The target was a HIT domain-containing protein from the Parcubacteria group.

Target sequence, whose residues carry no prefix: MSCIFCKIVKKEIPSDVVYEDEEILGFKDVNPEAPVHLLFVPKKHIEWTDKLSEKDLFFLAKLLSIAKKVAIEKNIFKACKFIFNVGNTGDILHIHLHLLGGWKEKIPRHNI

Starting antibody Fv, with heavy (H:) and light (L:) chains each numbered sequentially: VH: QVQLQESGPGLVKPSETLSLTCTVSGFLSSFHFKHWVRQAPGKGLEWLGVILDPDIILYNTPFTSRLTISVDTSKNQFSLKLSSVTAADTAVYYCARATYDDDVHWGQGTLVTVSS VL: EIVLTQSPDFQSVTPKEKVTITCRASQSVSKYLHWYQQKPDQSPKLLIKHASTLESGIPSRFSGSGSGTDFTLTINSLEAEDAATYYCQQLKKFPWTFGQGTKLEIK

Structure prediction before any mutation:
Amino acid sequence: MSCIFCKIVKKEIPSDVVYEDEEILGFKDVNPEAPVHLLFVPKKHIEWTDKLSEKDLFFLAKLLSIAKKVAIEKNIFKACKFIFNVGNTGDILHIHLHLLGGWKEKIPRHNI
Amino acid sequence: QVQLQESGPGLVKPSETLSLTCTVSGFLSSFHFKHWVRQAPGKGLEWLGVILDPDIILYNTPFTSRLTISVDTSKNQFSLKLSSVTAADTAVYYCARATYDDDVHWGQGTLVTVSS
Amino acid sequence: EIVLTQSPDFQSVTPKEKVTITCRASQSVSKYLHWYQQKPDQSPKLLIKHASTLESGIPSRFSGSGSGTDFTLTINSLEAEDAATYYCQQLKKFPWTFGQGTKLEIK
Repeated sequence: MSCIFCKIVKKEIPSDVVYEDEEILGFKDVNPEAPVHLLFVPKKHIEWTDKLSEKDLFFLAKLLSIAKKVAIEKNIFKACKFIFNVGNTGDILHIHLHLLGGWKEKIPRHNI
Repeated sequence: QVQLQESGPGLVKPSETLSLTCTVSGFLSSFHFKHWVRQAPGKGLEWLGVILDPDIILYNTPFTSRLTISVDTSKNQFSLKLSSVTAADTAVYYCARATYDDDVHWGQGTLVTVSS
Repeated sequence: EIVLTQSPDFQSVTPKEKVTITCRASQSVSKYLHWYQQKPDQSPKLLIKHASTLESGIPSRFSGSGSGTDFTLTINSLEAEDAATYYCQQLKKFPWTFGQGTKLEIK
């Protein structure tokens, strides 16, 4: 498989892991766009499609739940962003959730 | 291969609570969808509800006032309680586990009879 | 909820014949449809997942087709052991719903 996130999950590419369970991996973005910039990915290769079932949506809700827990642990939850880039906007189709936070000043509005 | 085993009393008196436990061999992830389904004698399959984790639980609408589903992942178990039972609740009760890839594994089923 | 309607309700069949069972959904379930076989006093046994994928260990005489609202289970050369009740199930949305069942008996 040519997916970079699948390779990171398989430990074929090194990453700075901040969260891991049986189904989810959380790690630091190598090119951070915020003082804290984390990625949370399902270990399974899942892509956004218009054919997702309700089970898929509940699974994705767990990504948000885990990102919330980590944001609280890092004391950024009161001022953070959860972002999905759907489709070809980021060139990586493997679903991944960005957690951005840790700004000392007012958050830039251009990411909303 | 994963195996599911239902356990609990096979006879329950009317107005009491039906209580069953499903024990799963192997790993029971908080990402597996854990279902309860029943089948009255000679009838089709009726979905009761699902638990993913303690915060994500869904019950079939007719059962929302009587049904509680819970999970204990440290014991690889999930459970069903159905309160205020009547003879209409007599059925074979199945637990089932659905993986993310929609592989569904069923327990062997346990008959629960509601009778005075 | 999504209603699944199977046809026929019952069929008495001769060994070696081809059997076709249909399942129609009240709204699209895409390919999120499973087929089960259930013999008396047994739990449902998964035959076909996602409309057309044959489950490991299931004989190749079983096949499934369809997408959206119209689905078919086919048994290409019926064997005596195939006498059972067959159910379709949708997993597109909760609640899970099942067809009313199709009972096959051997003549």

Every structure and every shift in binding described here was computed, not measured.

## Trial 1: H:Phe33 and H:Leu58

We began with H:phenylalanine 33 to tyrosine and H:leucine 58 to serine. H:Phe33, in CDR-H1, lay against Lys55 and Phe58 on a target helix, while H:Leu58, in CDR-H2, had no steady contact.

According to the structural model, the pair greatly increased binding, and both changes entered the parent sequence. H:Tyr33 hydrogen-bonded to the backbone of Lys55 and left Phe58, which now met H:Ser58 and H:Leu52. Nearby, H:Ser30 gained a hydrogen bond to Lys62. The tyrosine hydroxyl may have anchored the loop to the helix, but neither change was tested alone.

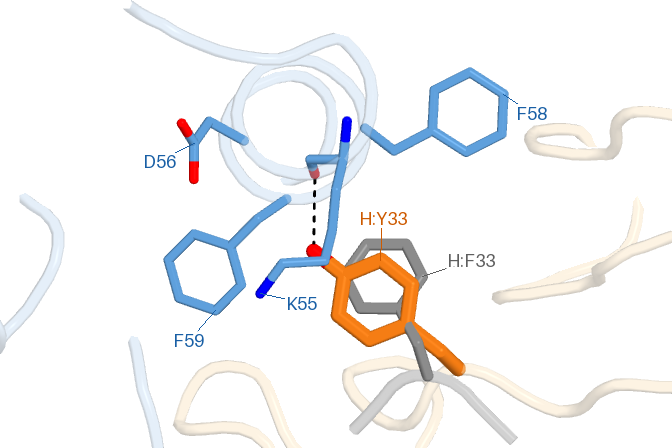
H:phenylalanine 33 to tyrosine, with the old side chain gray, the new one orange, and target Lys55, Asp56, Phe58 and Phe59 blue. Each close-up shows one of several predicted models, with close polar atoms joined by dashes; the discussion ignores those that don't recur across predictions.

## Trial 2: H:Ser29 and H:Tyr100

Next came H:serine 29 to asparagine and H:tyrosine 100 to tryptophan. The serine, in CDR-H1, hydrogen-bonded to Glu22. The tyrosine, in CDR-H3, nestled among Lys44, Ile46, Asp56 and Phe59, hydrogen-bonding to Asp56 and, through its backbone, to Lys55.

The predicted effect on binding, judged against the parent sequence, was a large reduction. H:Asn29 kept the bond to Glu22, but H:Trp100 lost Asp56 entirely. The bulkier indole probably could not offer that carboxylate a well-placed donor.

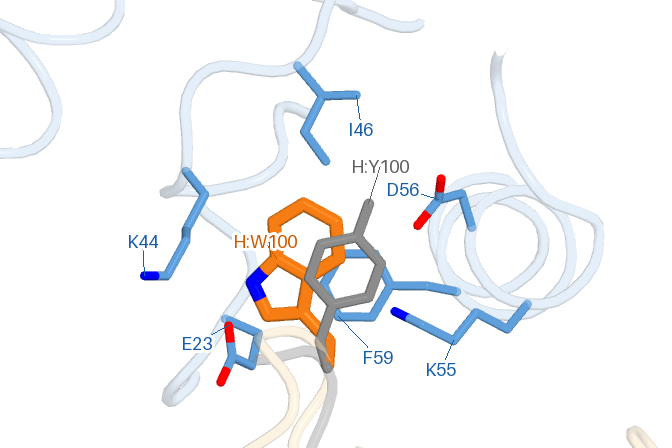
H:tyrosine 100 to tryptophan, beside target Lys44, Ile46, Asp56 and Phe59.

## Trial 3: L:Lys92

Over in CDR-L3, the change was L:lysine 92 to tyrosine. The lysine touched Ser53, hydrogen-bonded to the backbone of Lys51, and shared a backbone-to-backbone bond with Glu54.

Think of this one as a predicted upgrade to binding, and it was carried forward. L:Tyr92 gave up Lys51 but kept the rest, and L:Tyr32 settled against Asp56. Perhaps a rigid ring suited this target loop better than a flexible, positive side chain near Lys51.

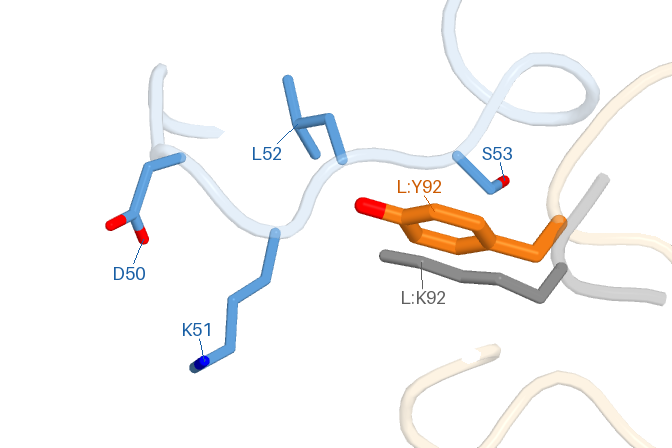
L:lysine 92 to tyrosine, beside target Asp50, Lys51, Leu52 and Ser53.

## Trial 4: H:Phe31 and H:Ile57

This trial combined H:phenylalanine 31 to valine with H:isoleucine 57 to methionine. H:Phe31, in CDR-H1, bridged the target stretch from Asp21 to Ile24 and the helix residues Phe59 and Lys62. H:Ile57, in CDR-H2, only grazed Phe58.

Basically, the pair pushed predicted binding sharply downward. H:Met57 stayed just as peripheral, while H:Val31 lost Glu22, Ile24 and Phe59, although H:His32 picked up Glu22. Losing the ring's reach across those hydrophobic residues was the likelier cause.

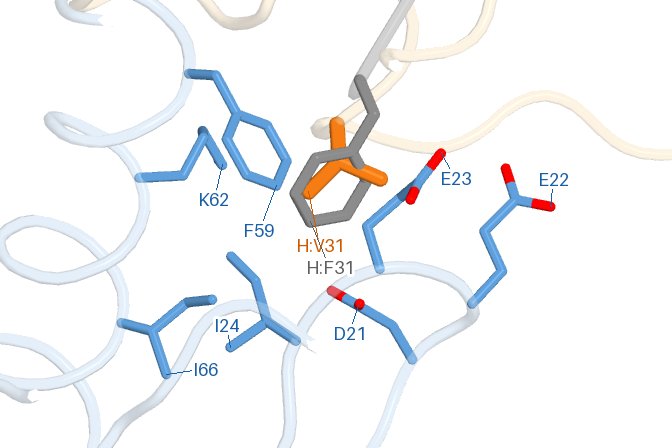
H:phenylalanine 31 to valine, beside target Glu22, Ile24, Phe59 and Lys62.

## Trial 5: L:Tyr92 and L:Phe94

Back in CDR-L3, we had L:tyrosine 92 to arginine and L:phenylalanine 94 to isoleucine. The tyrosine rested on Ser53, and the phenylalanine on Glu54 and Phe58.

In the model, these changes decreased binding. The backbone bonds to Glu54 survived, and L:Arg92 added a hydrogen bond to the backbone of Leu52. However, L:Ile94 no longer lay against Glu54, and H:Val50 lost Phe58. The new bond apparently could not make up for the missing aromatic surfaces.

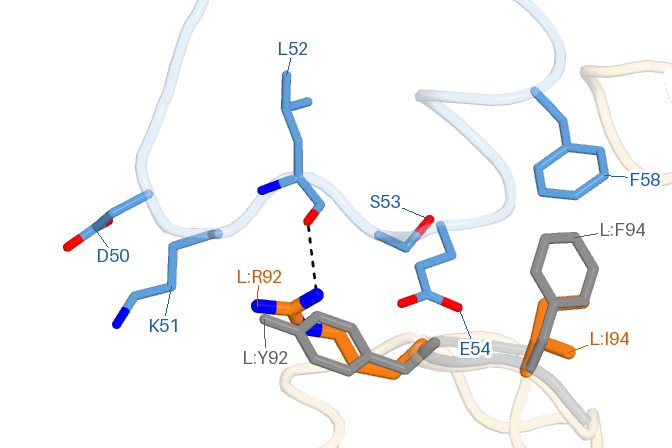
L:tyrosine 92 to arginine and L:phenylalanine 94 to isoleucine, beside target Leu52, Ser53, Glu54 and Phe58.

## Trial 6: H:Ile57 and H:Tyr100

Here H:isoleucine 57 to leucine, at the fringe of Phe58, accompanied H:tyrosine 100 to asparagine, where the ring met Lys44, Ile46, Asp56 and Phe59.

Against the parent sequence, the computed effect was a large reduction in binding. H:Leu57 still only brushed Phe58, and H:Asn100 retained just Phe59 and the backbone bond to Lys55. Asparagine can donate hydrogen bonds, but it was probably too short to reach Asp56 or fill the site.

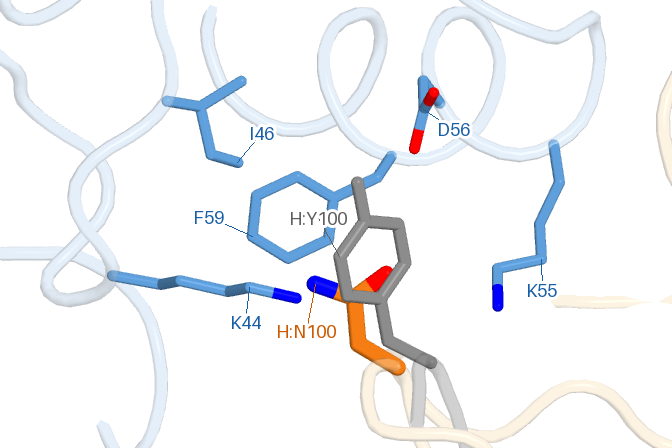
H:tyrosine 100 to asparagine, beside target Lys44, Ile46, Asp56 and Phe59.

## Trial 7: L:Tyr32

In CDR-L1, the change was L:tyrosine 32 to alanine. The tyrosine leaned on Ser53 and Asp56 and hydrogen-bonded to the latter.

Think of it as a major downgrade to predicted binding. L:Ala32 made no lasting contact, and H:Val50 slipped off Phe58. Because the change came alone, the loss traced to this position, presumably because a methyl group replaced neither the ring's surface nor its hydroxyl.

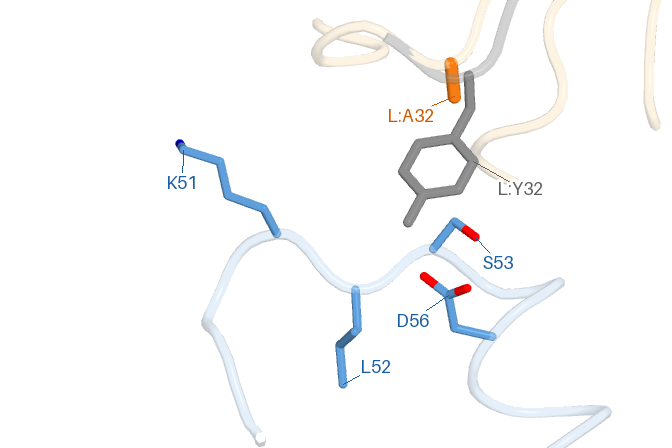
L:tyrosine 32 to alanine, beside target Lys51, Leu52, Ser53 and Asp56.

## Trial 8: H:Phe31 and L:Tyr92

Then came H:phenylalanine 31 to methionine and L:tyrosine 92 to alanine. The first ring sat against Ile24, Phe59 and their neighbours, and the second against Ser53.

Basically, this drove modelled binding far downward. The antibody could not be placed with confidence, so there were no reliable contacts to explain why. Removing rings from separate parts of the interface may have cost too much packing.

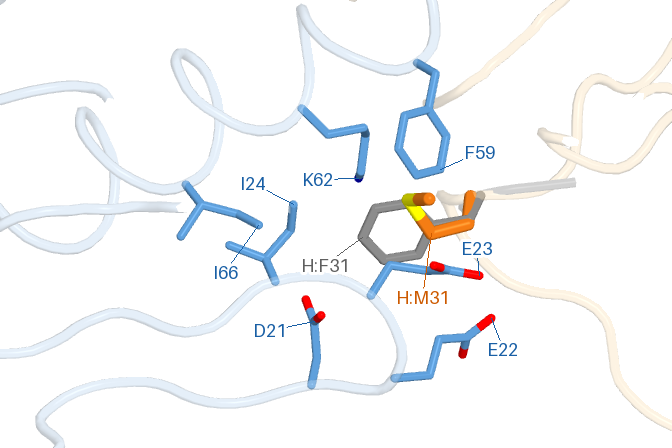
H:phenylalanine 31 to methionine, overlaid on the parent's pose beside target Ile24, Phe59 and Lys62.

## Trial 9: H:Ile56 and H:Asp101

This trial paired H:isoleucine 56 to aspartate with H:aspartate 101 to glutamate. H:Ile56, in CDR-H2, covered Phe58, Ala61 and Lys62, while H:Asp101, in CDR-H3, formed a salt bridge with Lys44.

According to the prediction, the pair greatly decreased binding. No trustworthy arrangement of the complex emerged, leaving the cause open. A carboxylate is costly to bury against a hydrophobic helix face, though the longer glutamate might also have disturbed the salt bridge.

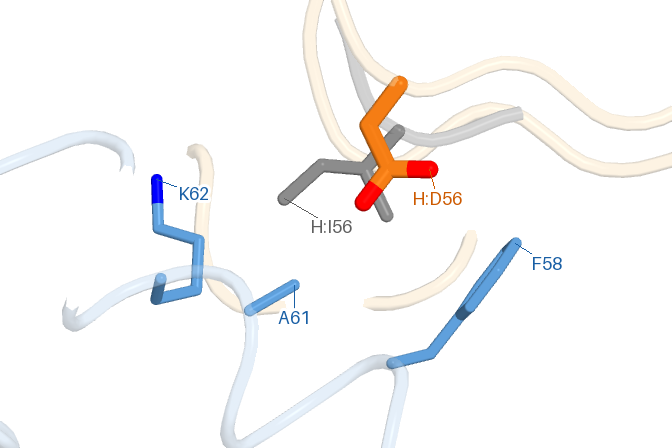
H:isoleucine 56 to aspartate, overlaid on the parent's pose beside target Phe58, Ala61 and Lys62.

## Trial 10: H:Phe31 and L:Tyr32

Now we had H:phenylalanine 31 to glycine and L:tyrosine 32 to asparagine. The phenylalanine spanned from the Asp21 loop to the helix, and the tyrosine held Ser53 and Asp56.

The expected effect on binding, relative to the parent sequence, was a reduction. Both new residues only skimmed the target, probably for lack of reach. H:Asp53 lost its salt bridge to Lys62, H:Ser29 switched from Glu22 to Glu23, and H:Tyr33 gained Phe58. The contacts did not explain why this cost less than L:Ala32 alone.

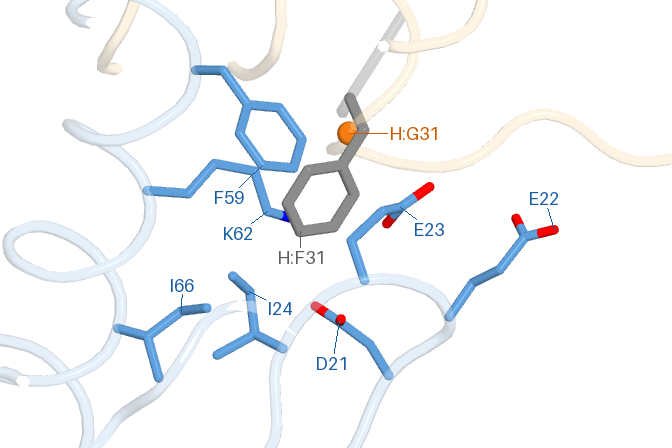
H:phenylalanine 31 to glycine, beside target Glu22, Glu23, Phe59 and Lys62.

## Trial 11: H:Ser29

The next change was H:serine 29 to histidine, at the CDR-H1 residue that hydrogen-bonded to Glu22.

Think of this as a steep downgrade to computed binding. H:His29 lay against Asp21 and Glu22 without that hydrogen bond, and H:Phe31 lost touch with Glu22. This acidic loop seemed to prefer a compact hydrogen-bond donor here to extra bulk.

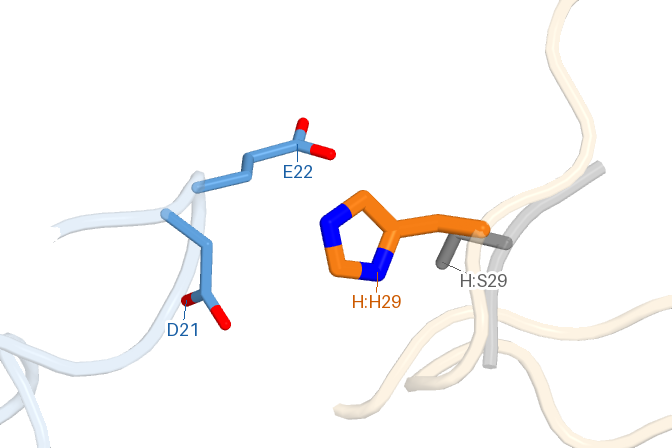
H:serine 29 to histidine, beside target Asp21 and Glu22.

## Trial 12: H:Phe31 and L:Leu91

Here H:phenylalanine 31 to leucine came with L:leucine 91 to phenylalanine. H:Phe31 touched Asp21 through Ile24, Phe59 and Lys62, while L:Leu91, in CDR-L3, touched Lys55.

In short, the exchange pushed predicted binding steeply downward. L:Phe91 still met Lys55, but H:Leu31 lost Glu22 and Phe59, and new contacts from H:His32, H:Leu52 and H:Tyr100 did not compensate. Hydrophobicity alone may have been insufficient to replace H:Phe31, though the larger light-chain residue could have contributed.

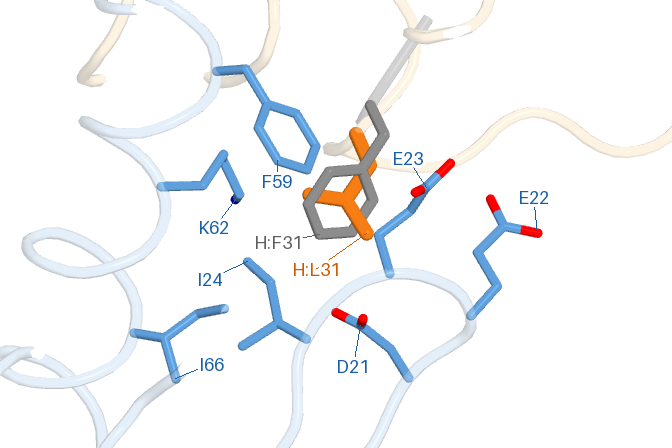
H:phenylalanine 31 to leucine, beside target Glu22, Ile24, Phe59 and Lys62.

## Trial 13: H:Phe31 and H:Val50

We then had H:phenylalanine 31 to lysine and H:valine 50 to methionine. The ring lay between the acidic loop and the helix, and the valine, in CDR-H2, touched Phe58.

According to the structural model, binding decreased greatly, and the antibody's placement was too uncertain to read contacts from. Lysine might have suited the acidic residues, but it would also have faced Ile24, Phe59 and the positive Lys62. Methionine may additionally have crowded Phe58.

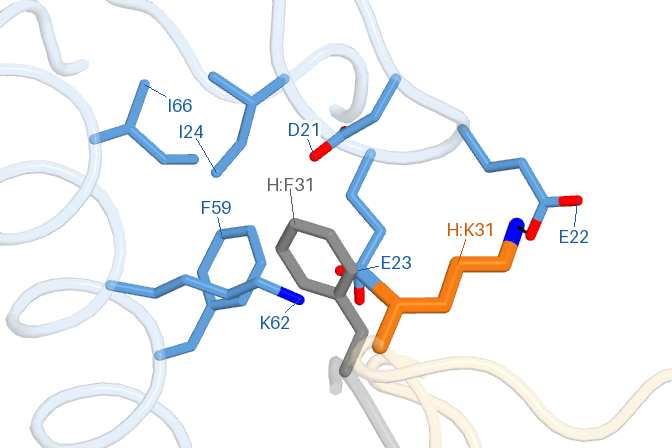
H:phenylalanine 31 to lysine, beside target Asp21, Ile24, Phe59 and Lys62.

## Trial 14: H:Tyr100

This change, H:tyrosine 100 to phenylalanine, removed only the hydroxyl from the ring that hydrogen-bonded to Asp56.

Judged against the parent sequence, the modelled effect on binding was a reduction. H:Phe100 preserved the packing and the backbone bond to Lys55, losing just the hydrogen bond to Asp56. That clean comparison suggested that the hydroxyl itself mattered.

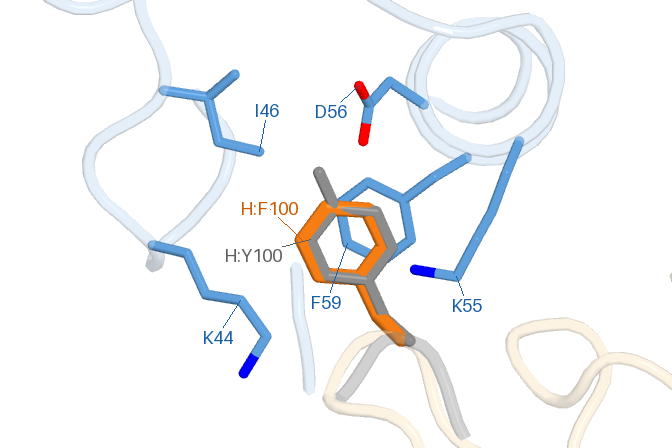
H:tyrosine 100 to phenylalanine, beside target Lys44, Ile46, Asp56 and Phe59.

## Trial 15: H:Phe31 and L:Trp96

Next were H:phenylalanine 31 to tyrosine and L:tryptophan 96 to phenylalanine. H:Phe31 lay along Asp21 through Ile24, Phe59 and Lys62, and L:Trp96, in CDR-L3, rested against Lys55.

Think of the pair as an upgrade to predicted binding, and both changes joined the parent sequence. H:Tyr31 kept all the ring's contacts and added a hydrogen bond to Asp21, while L:Phe96 still met Lys55. The added bond was a plausible reason, although neither change was isolated.

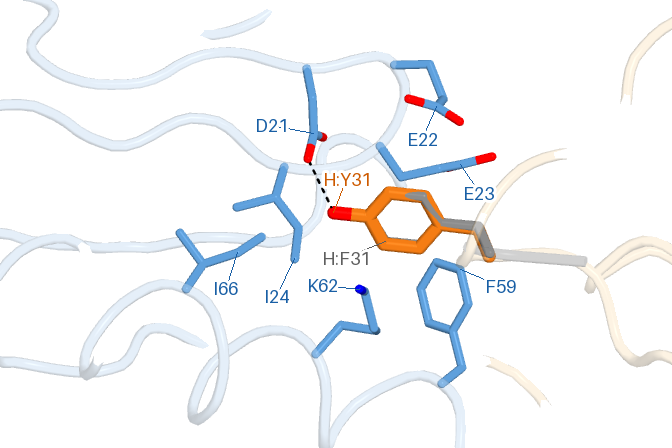
H:phenylalanine 31 to tyrosine, beside target Asp21, Ile24, Phe59 and Lys62.

## Trial 16: H:Tyr31 and L:Lys93

This trial combined H:tyrosine 31 to glutamine with L:lysine 93 to histidine. The tyrosine bonded to Asp21 while spanning loop and helix, and the lysine, in CDR-L3, touched Glu54.

Basically, the pair sent computed binding far downward. H:Gln31 kept the bond to Asp21, and L:His93 gained one to Glu54. But the glutamine no longer packed against Asp21 or Glu22, and H:Ser29 lost its bond to Glu22. Hydrogen bonding apparently could not stand in for the ring, though the histidine's share remained unknown.

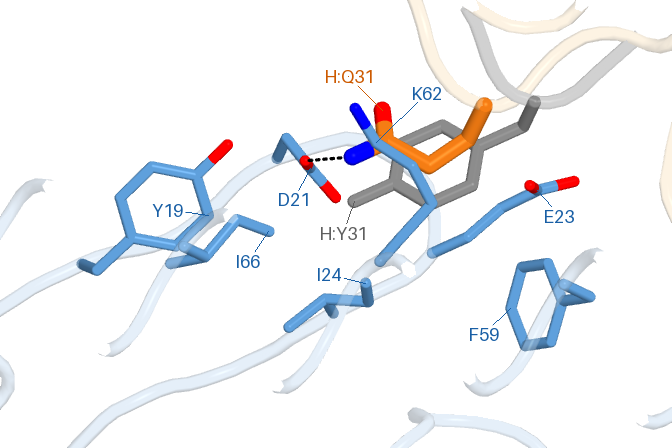
H:tyrosine 31 to glutamine, beside target Asp21, Glu23, Ile24 and Phe59.

## What the predictions favored

The best design came from trial 15 and carried H:Tyr31, H:Tyr33, H:Ser58, L:Tyr92 and L:Phe96. It was predicted to bind far better than the start.

Its sequence: VH: QVQLQESGPGLVKPSETLSLTCTVSGFLSSYHYKHWVRQAPGKGLEWLGVILDPDIISYNTPFTSRLTISVDTSKNQFSLKLSSVTAADTAVYYCARATYDDDVHWGQGTLVTVSS VL: EIVLTQSPDFQSVTPKEKVTITCRASQSVSKYLHWYQQKPDQSPKLLIKHASTLESGIPSRFSGSGSGTDFTLTINSLEAEDAATYYCQQLYKFPFTFGQGTKLEIK

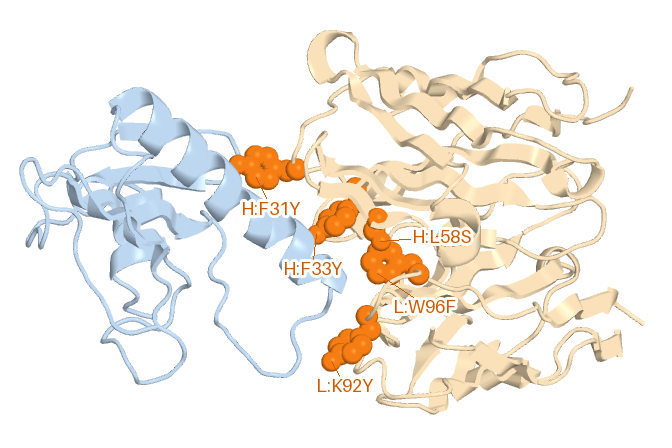
The whole final complex, with the target pale blue, the binder pale orange, and side chains that differ from the start as orange spheres.

So what did this target want? Above all, the predictions favored aromatic rings that also donated a hydrogen bond: H:Tyr100 and L:Tyr32 to Asp56, H:Tyr31 to Asp21, and H:Tyr33 to the backbone of Lys55. Single changes supported the first two, while the others rested on paired changes.

Around those anchors, the favored design kept a small donor at H:Ser29 for Glu22, aromatic L:Tyr92 and L:Phe94 along Ser53 and Glu54, and hydrophobic H:Val50, H:Leu52 and H:Ile56 around Phe58. H:Asp53, H:Asp101 and H:Asp102 paired with Lys62, Lys44 and Lys55 respectively, though none was tested alone.

The predictions argued against non-aromatic replacements for H:Tyr31, shrinking L:Tyr32, histidine in place of H:Ser29 and, less certainly, a charge in place of H:Ile56. At H:Tyr100, even other aromatic residues fell short, and the preferred side chain both filled the space and bonded to Asp56.